Target, a DUF2087 domain-containing protein from a Bacillota bacterium: MEKKEKVLQTFMPGGQVKAWPAKLSKQLVILDELARDFELGISYEEKEVNDIIANRYEDYCLVRRMFVDLGFMRRENGVYQLLPEQNWPTYVGEE

Starting binder, a nanobody (VHH): QVQLVESGGGLVQAGGSLRLSCAASESDSSIKQNGWFRQAPGPEREFVATIFFGDGSLYYRNSVKGRFTISRDNAKNTVYLQMNNMKPEDTAVYYCAAGPSKNSLMKGDFVYWGQGTQVTVSS

Backbone model:
């Protein structure tokens, strides 16, 4: 079982976030999965972003803030856009 | 206060390599991470790589994963970015940053910033 799949099975059984991981590396796996509910080239208002996230996790404010803060999305004047996957951060291991 | 100074920038041909250095003027025990950001023509600095000092965790922008390596030398208060197989899209001013966070890649969580070093990749 691949590492990403194990994280998703543990924290997102059935596609729903059941618990928020403590480690950033695992949080990024969850965020990566949640970001795939959005499409490039589409502008979303905050309510639309909240509604899409809420289908997966009740704490949509946390996820929305992290999307912007970690480079999955850009926000300008209350409008959100998904950024290309090449912009997204990923965990690669420990030194 | 801690000052960060980048060096090692310059011109390189596509496929080539450069090694950036970021020297800190002094050690500061409140600093828990170092990162590299870059700014191409455009408004935003973008994340490149981060190392967290506590557990040694490494994070990279997807487009540089496997080509760039962040590392540090604690004895010299220096962090490095080894950039291999460089592409024209890597052309940017590269900024070293440091901050107290143990679990964030956010620009706003980095409190010290270098002046930047230009990296140009010719095709």
């Amino acid at each position: 079982m691949e590492k990403k799949e194990k994280v998703l099975q543990t924290f997102m059984p059935g596609g729903q976030v059941k618990a928020w991981p403590a480690k950033l590396s695992k949080q990024l796996v969850i965020l990566d999965e949640l970001a795939r509910d959005f499409e490039l080239g589409i502008s979303y208002e905050e309510k639309e972003v909240n509604d899409i996230i809420a289908n997966r996790y009740e704490d949509y404010c946390l996820v929305r803030r992290m999307f912007v803060d970690l480079g999955f999305m850009r926000r300008e004047n209350g409008v959100y856009q998904l950024l290309p996957e090449q912009n997204w951060p990923t965990y690669v291991g420990e030194e | 206060q801690v000052q960060l100074v980048e060096s090692g920038g310059g011109l390189v041909q596509a496929g080539g390599s450069l090694r950036l250095s970021c020297a800190a003027s002094e050690s500061d025990s409140s600093i828990k991470q170092n990162g590299w950001f870059r700014q191409a023509p455009g408004p935003e600095r973008e994340f490149v790589a981060t190392i967290f000092f506590g557990d040694g965790s490494l994070y990279y922008r997807n487009s540089v994963k496997g080509r760039f390596t962040i590392s540090r030398d604690n004895a010299k208060n220096t962090v490095y970015l080894q950039m291999n197989n460089m592409k024209p899209e890597d052309t940017a001013v590269y900024y070293c940053a440091a901050g107290p966070s143990k679990n964030s890649l956010m620009k706003g969580d980095f409190v010290y910033w270098g002046q930047g070093t230009q990296v140009t990749v010719s095709s």

The site combined the target's C-terminal stretch, Glu85 to Glu95, with helical patches around Leu24 and Asp69. The binder's CDR2 and adjoining framework ran along that stretch, making backbone hydrogen bonds with its strand, while CDR3 reached the helices. Numbering is sequential along each chain and follows no antibody scheme.

All structures and outcomes here were computed predictions, untested by experiment. Each candidate was made from the best design so far, the incumbent, and compared with it.

## Candidate 1: Leu58

When leucine 58 to methionine was introduced in CDR2, the predicted complex was far weaker. Leucine had packed along target Val92 to Glu95, with backbone hydrogen bonds to Val92 and Gly93. Methionine kept only the Val92 bond and the Glu94 packing. Binder Ile51 and Arg72 also let go of target Glu95, although binder Leu105 gained contact with target Leu70. Leucine's branched shape may have seated the target's tail better than a flexible, unbranched chain.

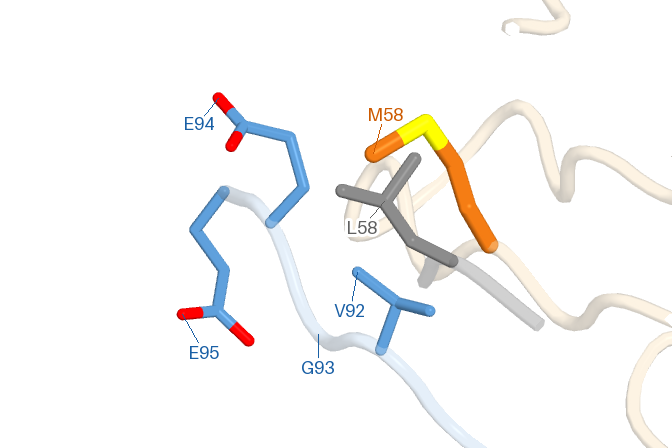
Leucine 58 to methionine, with the old side chain gray, the new one orange, and target Val92 to Glu95 blue. Dashes in these pictures mark polar contacts in a single prediction; the text goes by what most predictions agree on, which may be fewer bonds.

## Candidate 2: Gly56 and Leu58

Introducing glycine 56 to tyrosine and leucine 58 to tyrosine gave much looser predicted binding. Gly56, also in CDR2, had made a backbone hydrogen bond with target Glu95. The candidate could not be placed reliably on the target, so its contacts were unknown. The added aromatic rings may have crowded the closely paired backbones.

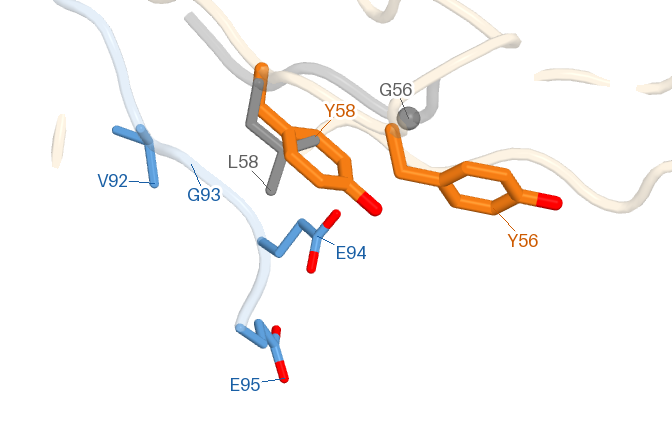
Glycine 56 and leucine 58 each replaced by tyrosine, beside target Val92 to Glu95.

## Candidate 3: Asp55 and Ser104

Against the incumbent, aspartate 55 to serine with serine 104 to arginine was predicted to make a far poorer binder. Asp55 in CDR2 had sat near the like charge of target Glu94, and Ser104 in CDR3 had grazed target Leu24. Removing a repulsion would ordinarily help, but no dependable complex emerged to show why this pair fared badly.

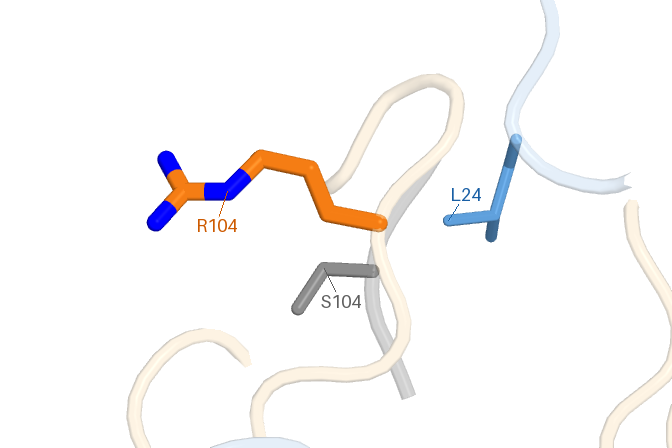
Serine 104 to arginine, near target Leu24.

## Candidate 4: Gly56 and Ser104

Following glycine 56 to lysine and serine 104 to valine, the target was predicted to be bound far worse than by the incumbent. Lys56 kept the backbone bond to target Glu95, and Val104 packed against target Met66. Binder Glu44 and Asp55 gained salt bridges to target Arg75 and Lys23, respectively. However, binder Leu58 lost its packing with target Val92, and binder Arg72 its salt bridge to Glu95. New contacts did not guarantee a better interface.

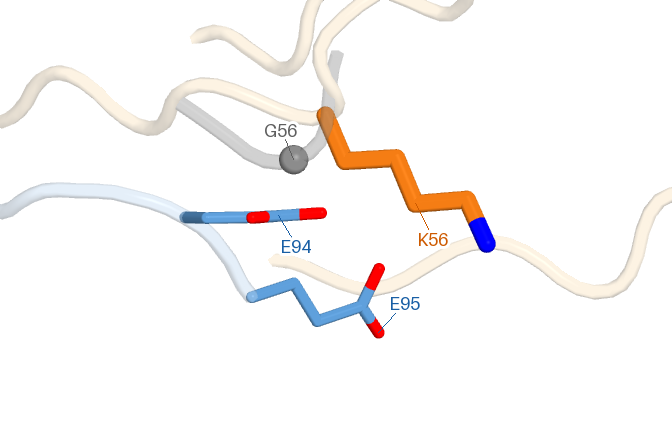
Glycine 56 to lysine, beside target Glu94 and Glu95.

## Candidate 5: Gly56 and Ser57

When glycine 56 to lysine and serine 57 to tryptophan were introduced, the modelled complex was much weaker. These small CDR2 residues had lain against target Glu95 and Tyr91, respectively. The new arrangement was too uncertain to read, though there may have been too little room for such large side chains.

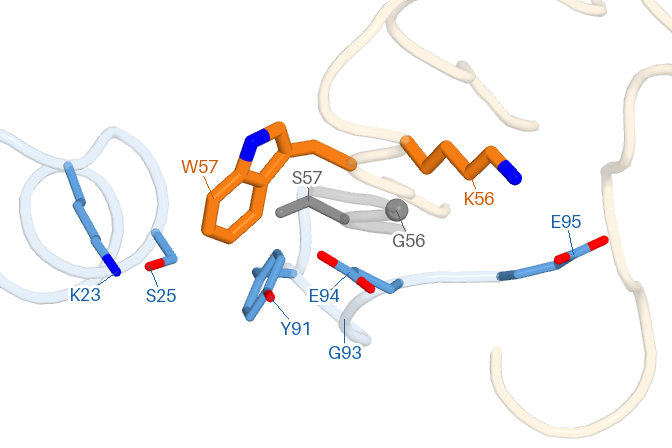
Glycine 56 to lysine and serine 57 to tryptophan, with target residues including Tyr91 and Glu95.

## Candidate 6: Gly56 and Leu58

With glycine 56 to glutamate and leucine 58 to phenylalanine, we saw far looser predicted binding. The original pair had gripped the target's tail, whereas the new pair yielded no trustworthy placement. Glutamate might have repelled target Glu94 and Glu95, but its effect could not be separated from the loss of leucine.

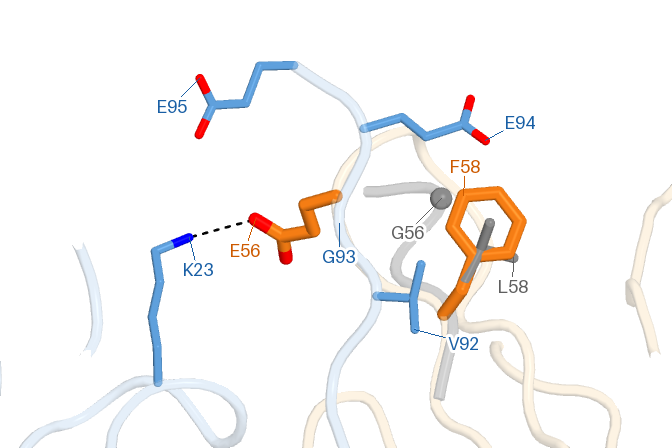
Glycine 56 to glutamate and leucine 58 to phenylalanine, with target Lys23 and Val92 to Glu95.

## Candidate 7: Leu58 and Tyr59

Compared with the incumbent, leucine 58 to phenylalanine with tyrosine 59 to lysine was predicted to leave a much poorer binder. Tyr59 in CDR2 had bridged helix and strand, touching target Leu24, Ser25, Leu28 and Tyr91 and hydrogen bonding to the Ser25 backbone. Lysine would probably fill that largely hydrophobic space poorly, although no reliable structure was available to check.

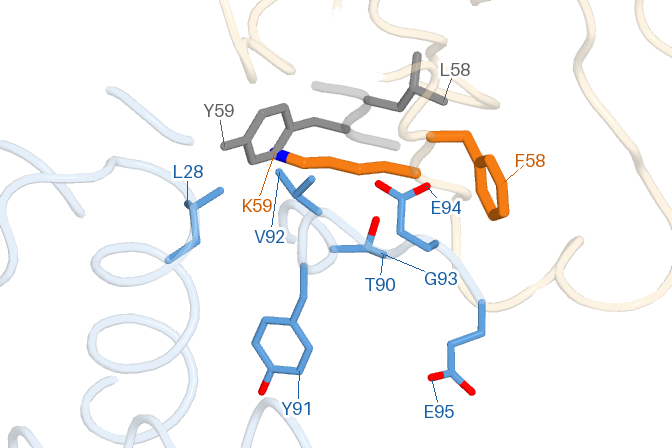
Leucine 58 to phenylalanine and tyrosine 59 to lysine, with target Leu28 and Thr90 to Glu95.

## Candidate 8: Asn103

After asparagine 103 to phenylalanine in CDR3, the target was predicted to be bound less well. Asparagine had only brushed target Leu24, and phenylalanine merely skimmed Leu24 and Leu70. The ring apparently found no pocket to fill, but these faint contacts did not clearly explain the decline.

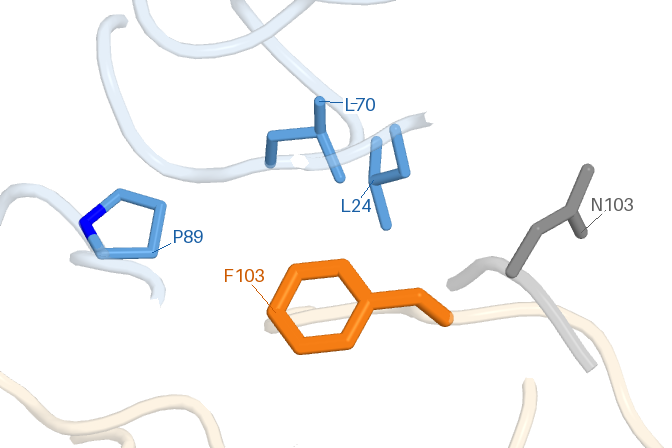
Asparagine 103 to phenylalanine near target Leu24, Leu70 and Pro89, with the old binder laid onto the new pose.

## Candidate 9: Leu58 and Met106

When leucine 58 to arginine and methionine 106 to tryptophan went in, the computed complex was far weaker. Met106 in CDR3 had rested against target Asp69 and Leu70, so this candidate altered both the helix contact and the strand contact. Its position on the target was unresolved. Any attraction between arginine and the acidic tail was evidently not enough.

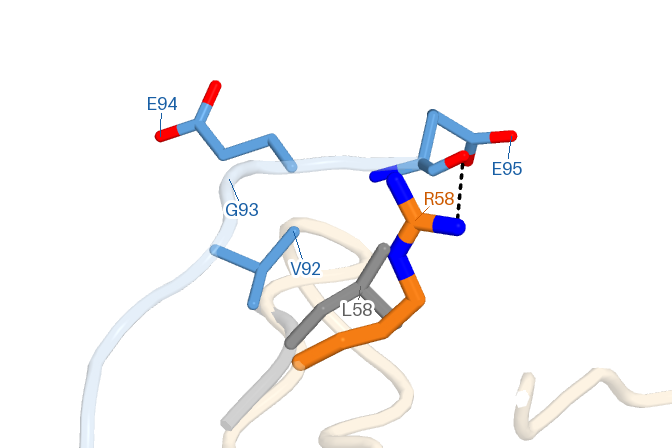
Leucine 58 to arginine, beside target Val92 to Glu95.

## Candidate 10: Gly56 and Leu58

Introducing glycine 56 to histidine and leucine 58 to tryptophan loosened predicted binding greatly. Rings again replaced the residues that had paired with the target's tail, and again no convincing complex formed. Crowding was a plausible cause.

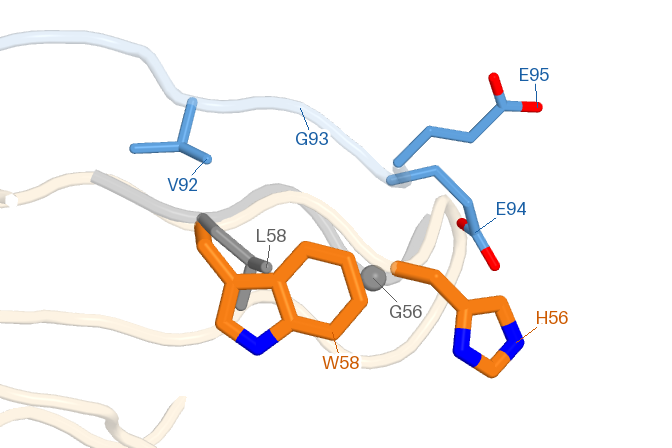
Glycine 56 to histidine and leucine 58 to tryptophan, beside target Val92 to Glu95.

## Candidate 11: Ser57 and Leu58

Against the incumbent, serine 57 to isoleucine with leucine 58 to glutamine was predicted to give a far poorer binder. The pair added bulk where serine had met target Tyr91 and polarity where leucine had covered target Val92. The new contacts could not be established, and either replacement could have contributed.

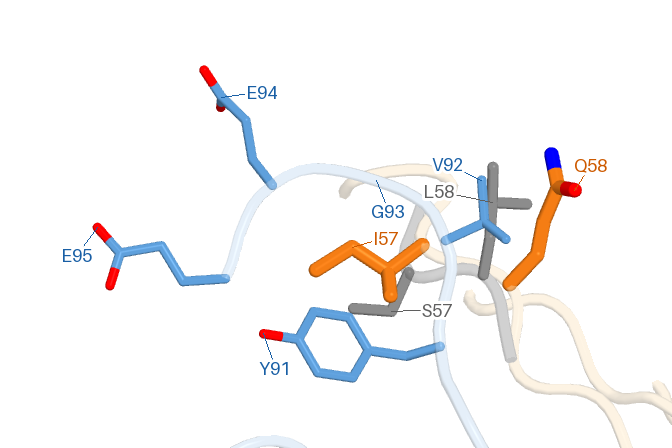
Serine 57 to isoleucine and leucine 58 to glutamine, along target Tyr91 to Glu95.

## Candidate 12: Asp55 and Gly56

Following aspartate 55 to isoleucine and glycine 56 to threonine, the predicted hold on the target was much worse. The charge near target Glu94 was gone, but so was any well-defined binding geometry. Beta-branched residues restrict the backbone, and these may have disfavored the loop shape that let Gly56 bond to target Glu95.

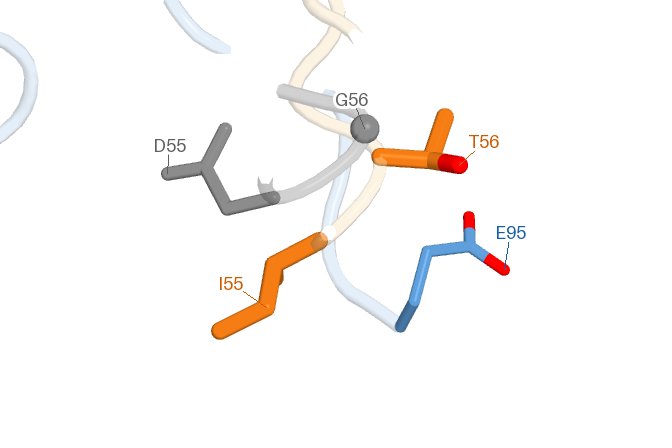
Aspartate 55 to isoleucine and glycine 56 to threonine, near target Glu95.

## Candidate 13: Leu58

When leucine 58 to asparagine was introduced alone, the predicted complex was far weaker. Asparagine is branched like leucine but polar, and the packing along target Val92 to Glu95 gave way to an uncertain placement. Together with the methionine result, this suggested that both shape and hydrophobicity mattered. The starting design remained the incumbent.

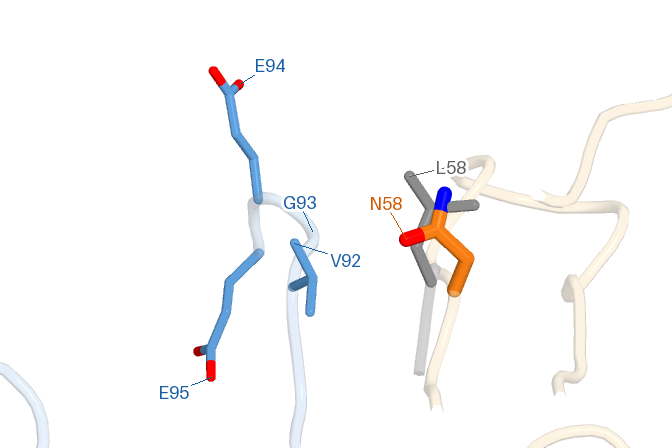
Leucine 58 to asparagine, beside target Val92 to Glu95.

## Candidate 14: Ser57 and Tyr59

With serine 57 to phenylalanine and tyrosine 59 to histidine, we saw much looser modelled binding. Both original residues had touched target Tyr91, and their successors could not be positioned with confidence. Phenylalanine may have crowded that spot, or the shorter histidine may have missed tyrosine's bond to target Ser25.

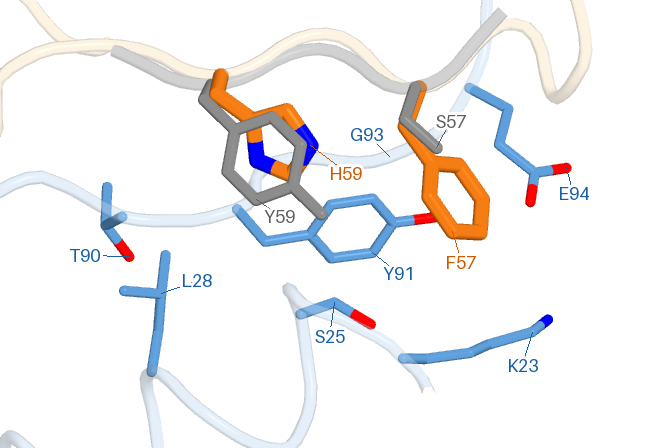
Serine 57 to phenylalanine and tyrosine 59 to histidine, laid onto the earlier design's pose, with target residues including Ser25, Leu28 and Tyr91.

## Candidate 15: Gln33

Against the incumbent, glutamine 33 to methionine in CDR1 was predicted to make a better binder. Neither residue touched the target consistently. Elsewhere, binder Met106 gained packing with target Met66, while binder Leu58 and Leu105 lost theirs with target Val92 and Pro89, respectively. The benefit was presumably indirect, perhaps through the seating of CDR3. This candidate became the incumbent, carrying Met33 forward.

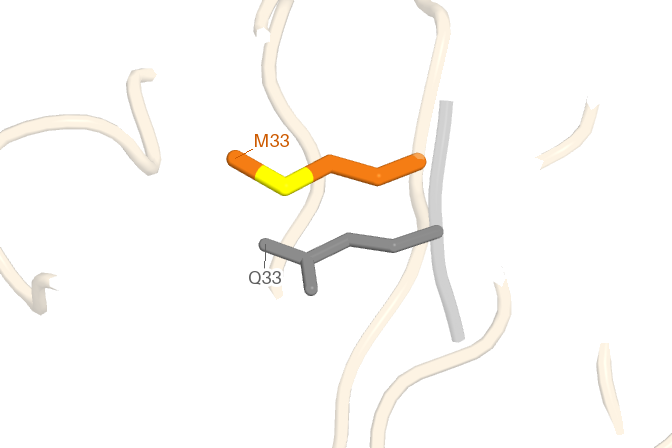
Glutamine 33 to methionine, with no target residue close enough to draw.

## Candidate 16: Leu105

Following leucine 105 to proline in CDR3, the target was predicted to be bound far worse. Proline still touched target Leu24 and Leu70, as leucine had. However, binder Met106 lost contact with Leu70, and binder Asn62 lost hydrogen bonds to the backbone of target Gln86 and Trp88. Proline's rigid ring may have bent the loop and shifted the binder. Leu105 stayed.

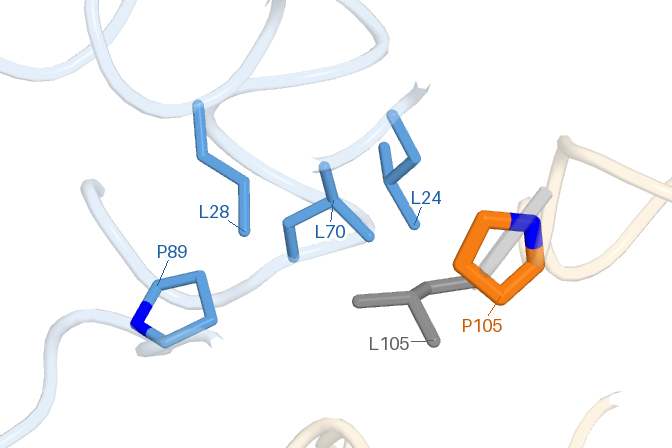
Leucine 105 to proline, among target Leu24, Leu28, Leu70 and Pro89.

## Candidate 17: Met106 and Lys107

When methionine 106 to lysine and lysine 107 to arginine were introduced in CDR3, the predicted complex was tighter. Met106 had spread across target Arg65, Met66, Asp69 and Leu70, whereas Lys106 concentrated on Asp69 and formed a salt bridge with it. Lys107 had grazed Asp69, and Arg107 made no lasting contact. Binder Leu105 regained target Pro89, while binder Asn103 lost a bond to target Ala22. Charge pairing was a plausible explanation, though neither replacement was tried alone. Both entered the incumbent.

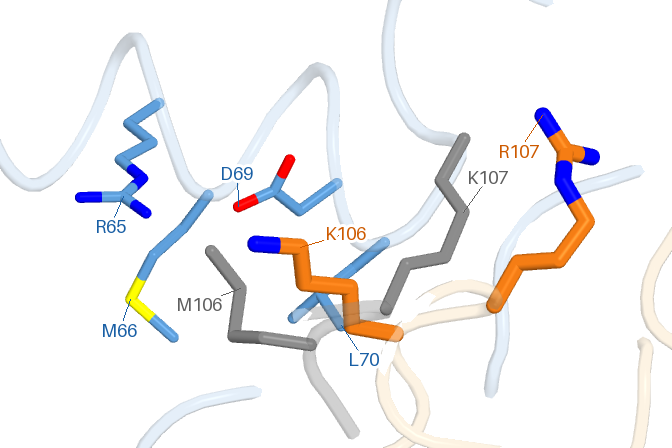
Methionine 106 to lysine and lysine 107 to arginine, with target Arg65, Met66, Asp69 and Leu70.

## Candidate 18: Leu105 and Lys106

Introducing leucine 105 to isoleucine and lysine 106 to histidine gave tighter predicted binding. Ile105 kept the packing against target Leu24 and Pro89. His106 stayed on target Asp69, trading the salt bridge for a hydrogen bond to its backbone. Binder Asn103 regained its bond to target Ala22 and packed against target Lys23. Binder Leu58 exchanged packing on target Gly93 for Val92, and binder Asn62 lost a backbone bond to target Gln86. The pair may have settled CDR3 more snugly, and both were kept.

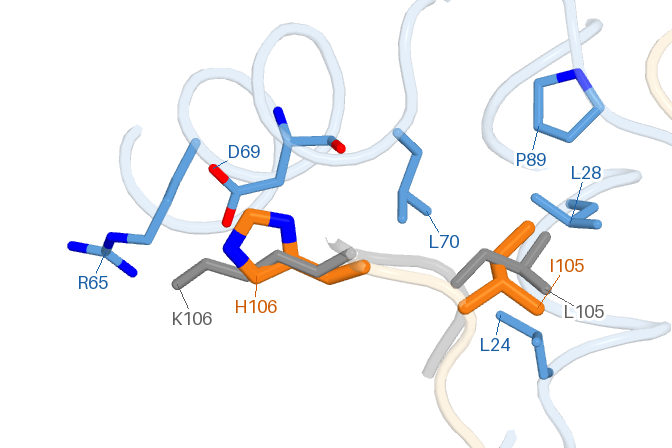
Leucine 105 to isoleucine and lysine 106 to histidine, with target residues including Leu24, Asp69 and Pro89.

## The resulting design

The best design overall was candidate 18: QVQLVESGGGLVQAGGSLRLSCAASESDSSIKMNGWFRQAPGPEREFVATIFFGDGSLYYRNSVKGRFTISRDNAKNTVYLQMNNMKPEDTAVYYCAAGPSKNSIHRGDFVYWGQGTQVTVSS

It carried Met33, Ile105, His106 and Arg107, had a confidently modelled interface, and was predicted to bind far better than the start.

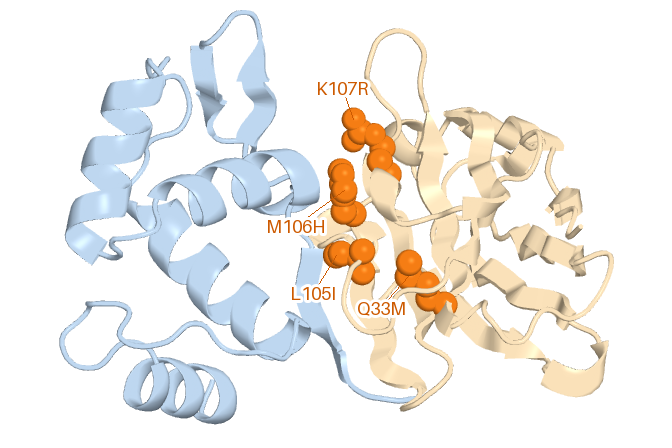
The final complex, with the target pale blue, the binder pale orange, and side chains that differ from the start as orange spheres.

## What this target wanted

The predictions favored preserving the binder's grip on the target's C-terminal stretch, running from CDR2 into framework Tyr60 to Ser63 and Lys65. The clearest preference was for branched, hydrophobic Leu58. Small Gly56 and Ser57 and the bridging aromatic Tyr59 also looked worth keeping, although they were only replaced alongside other residues. Every candidate that altered CDR2 fared far worse.

Predicted gains came from Met33, outside the direct interface, and from CDR3. There the models favored a branched aliphatic residue at 105 against target Leu24 and Pro89, and a polar residue at 106 able to bond with target Asp69, with the caveat that those gains came from paired replacements. They argued against phenylalanine at 103, proline at 105, and added bulk or charge where CDR2 met the target's strand.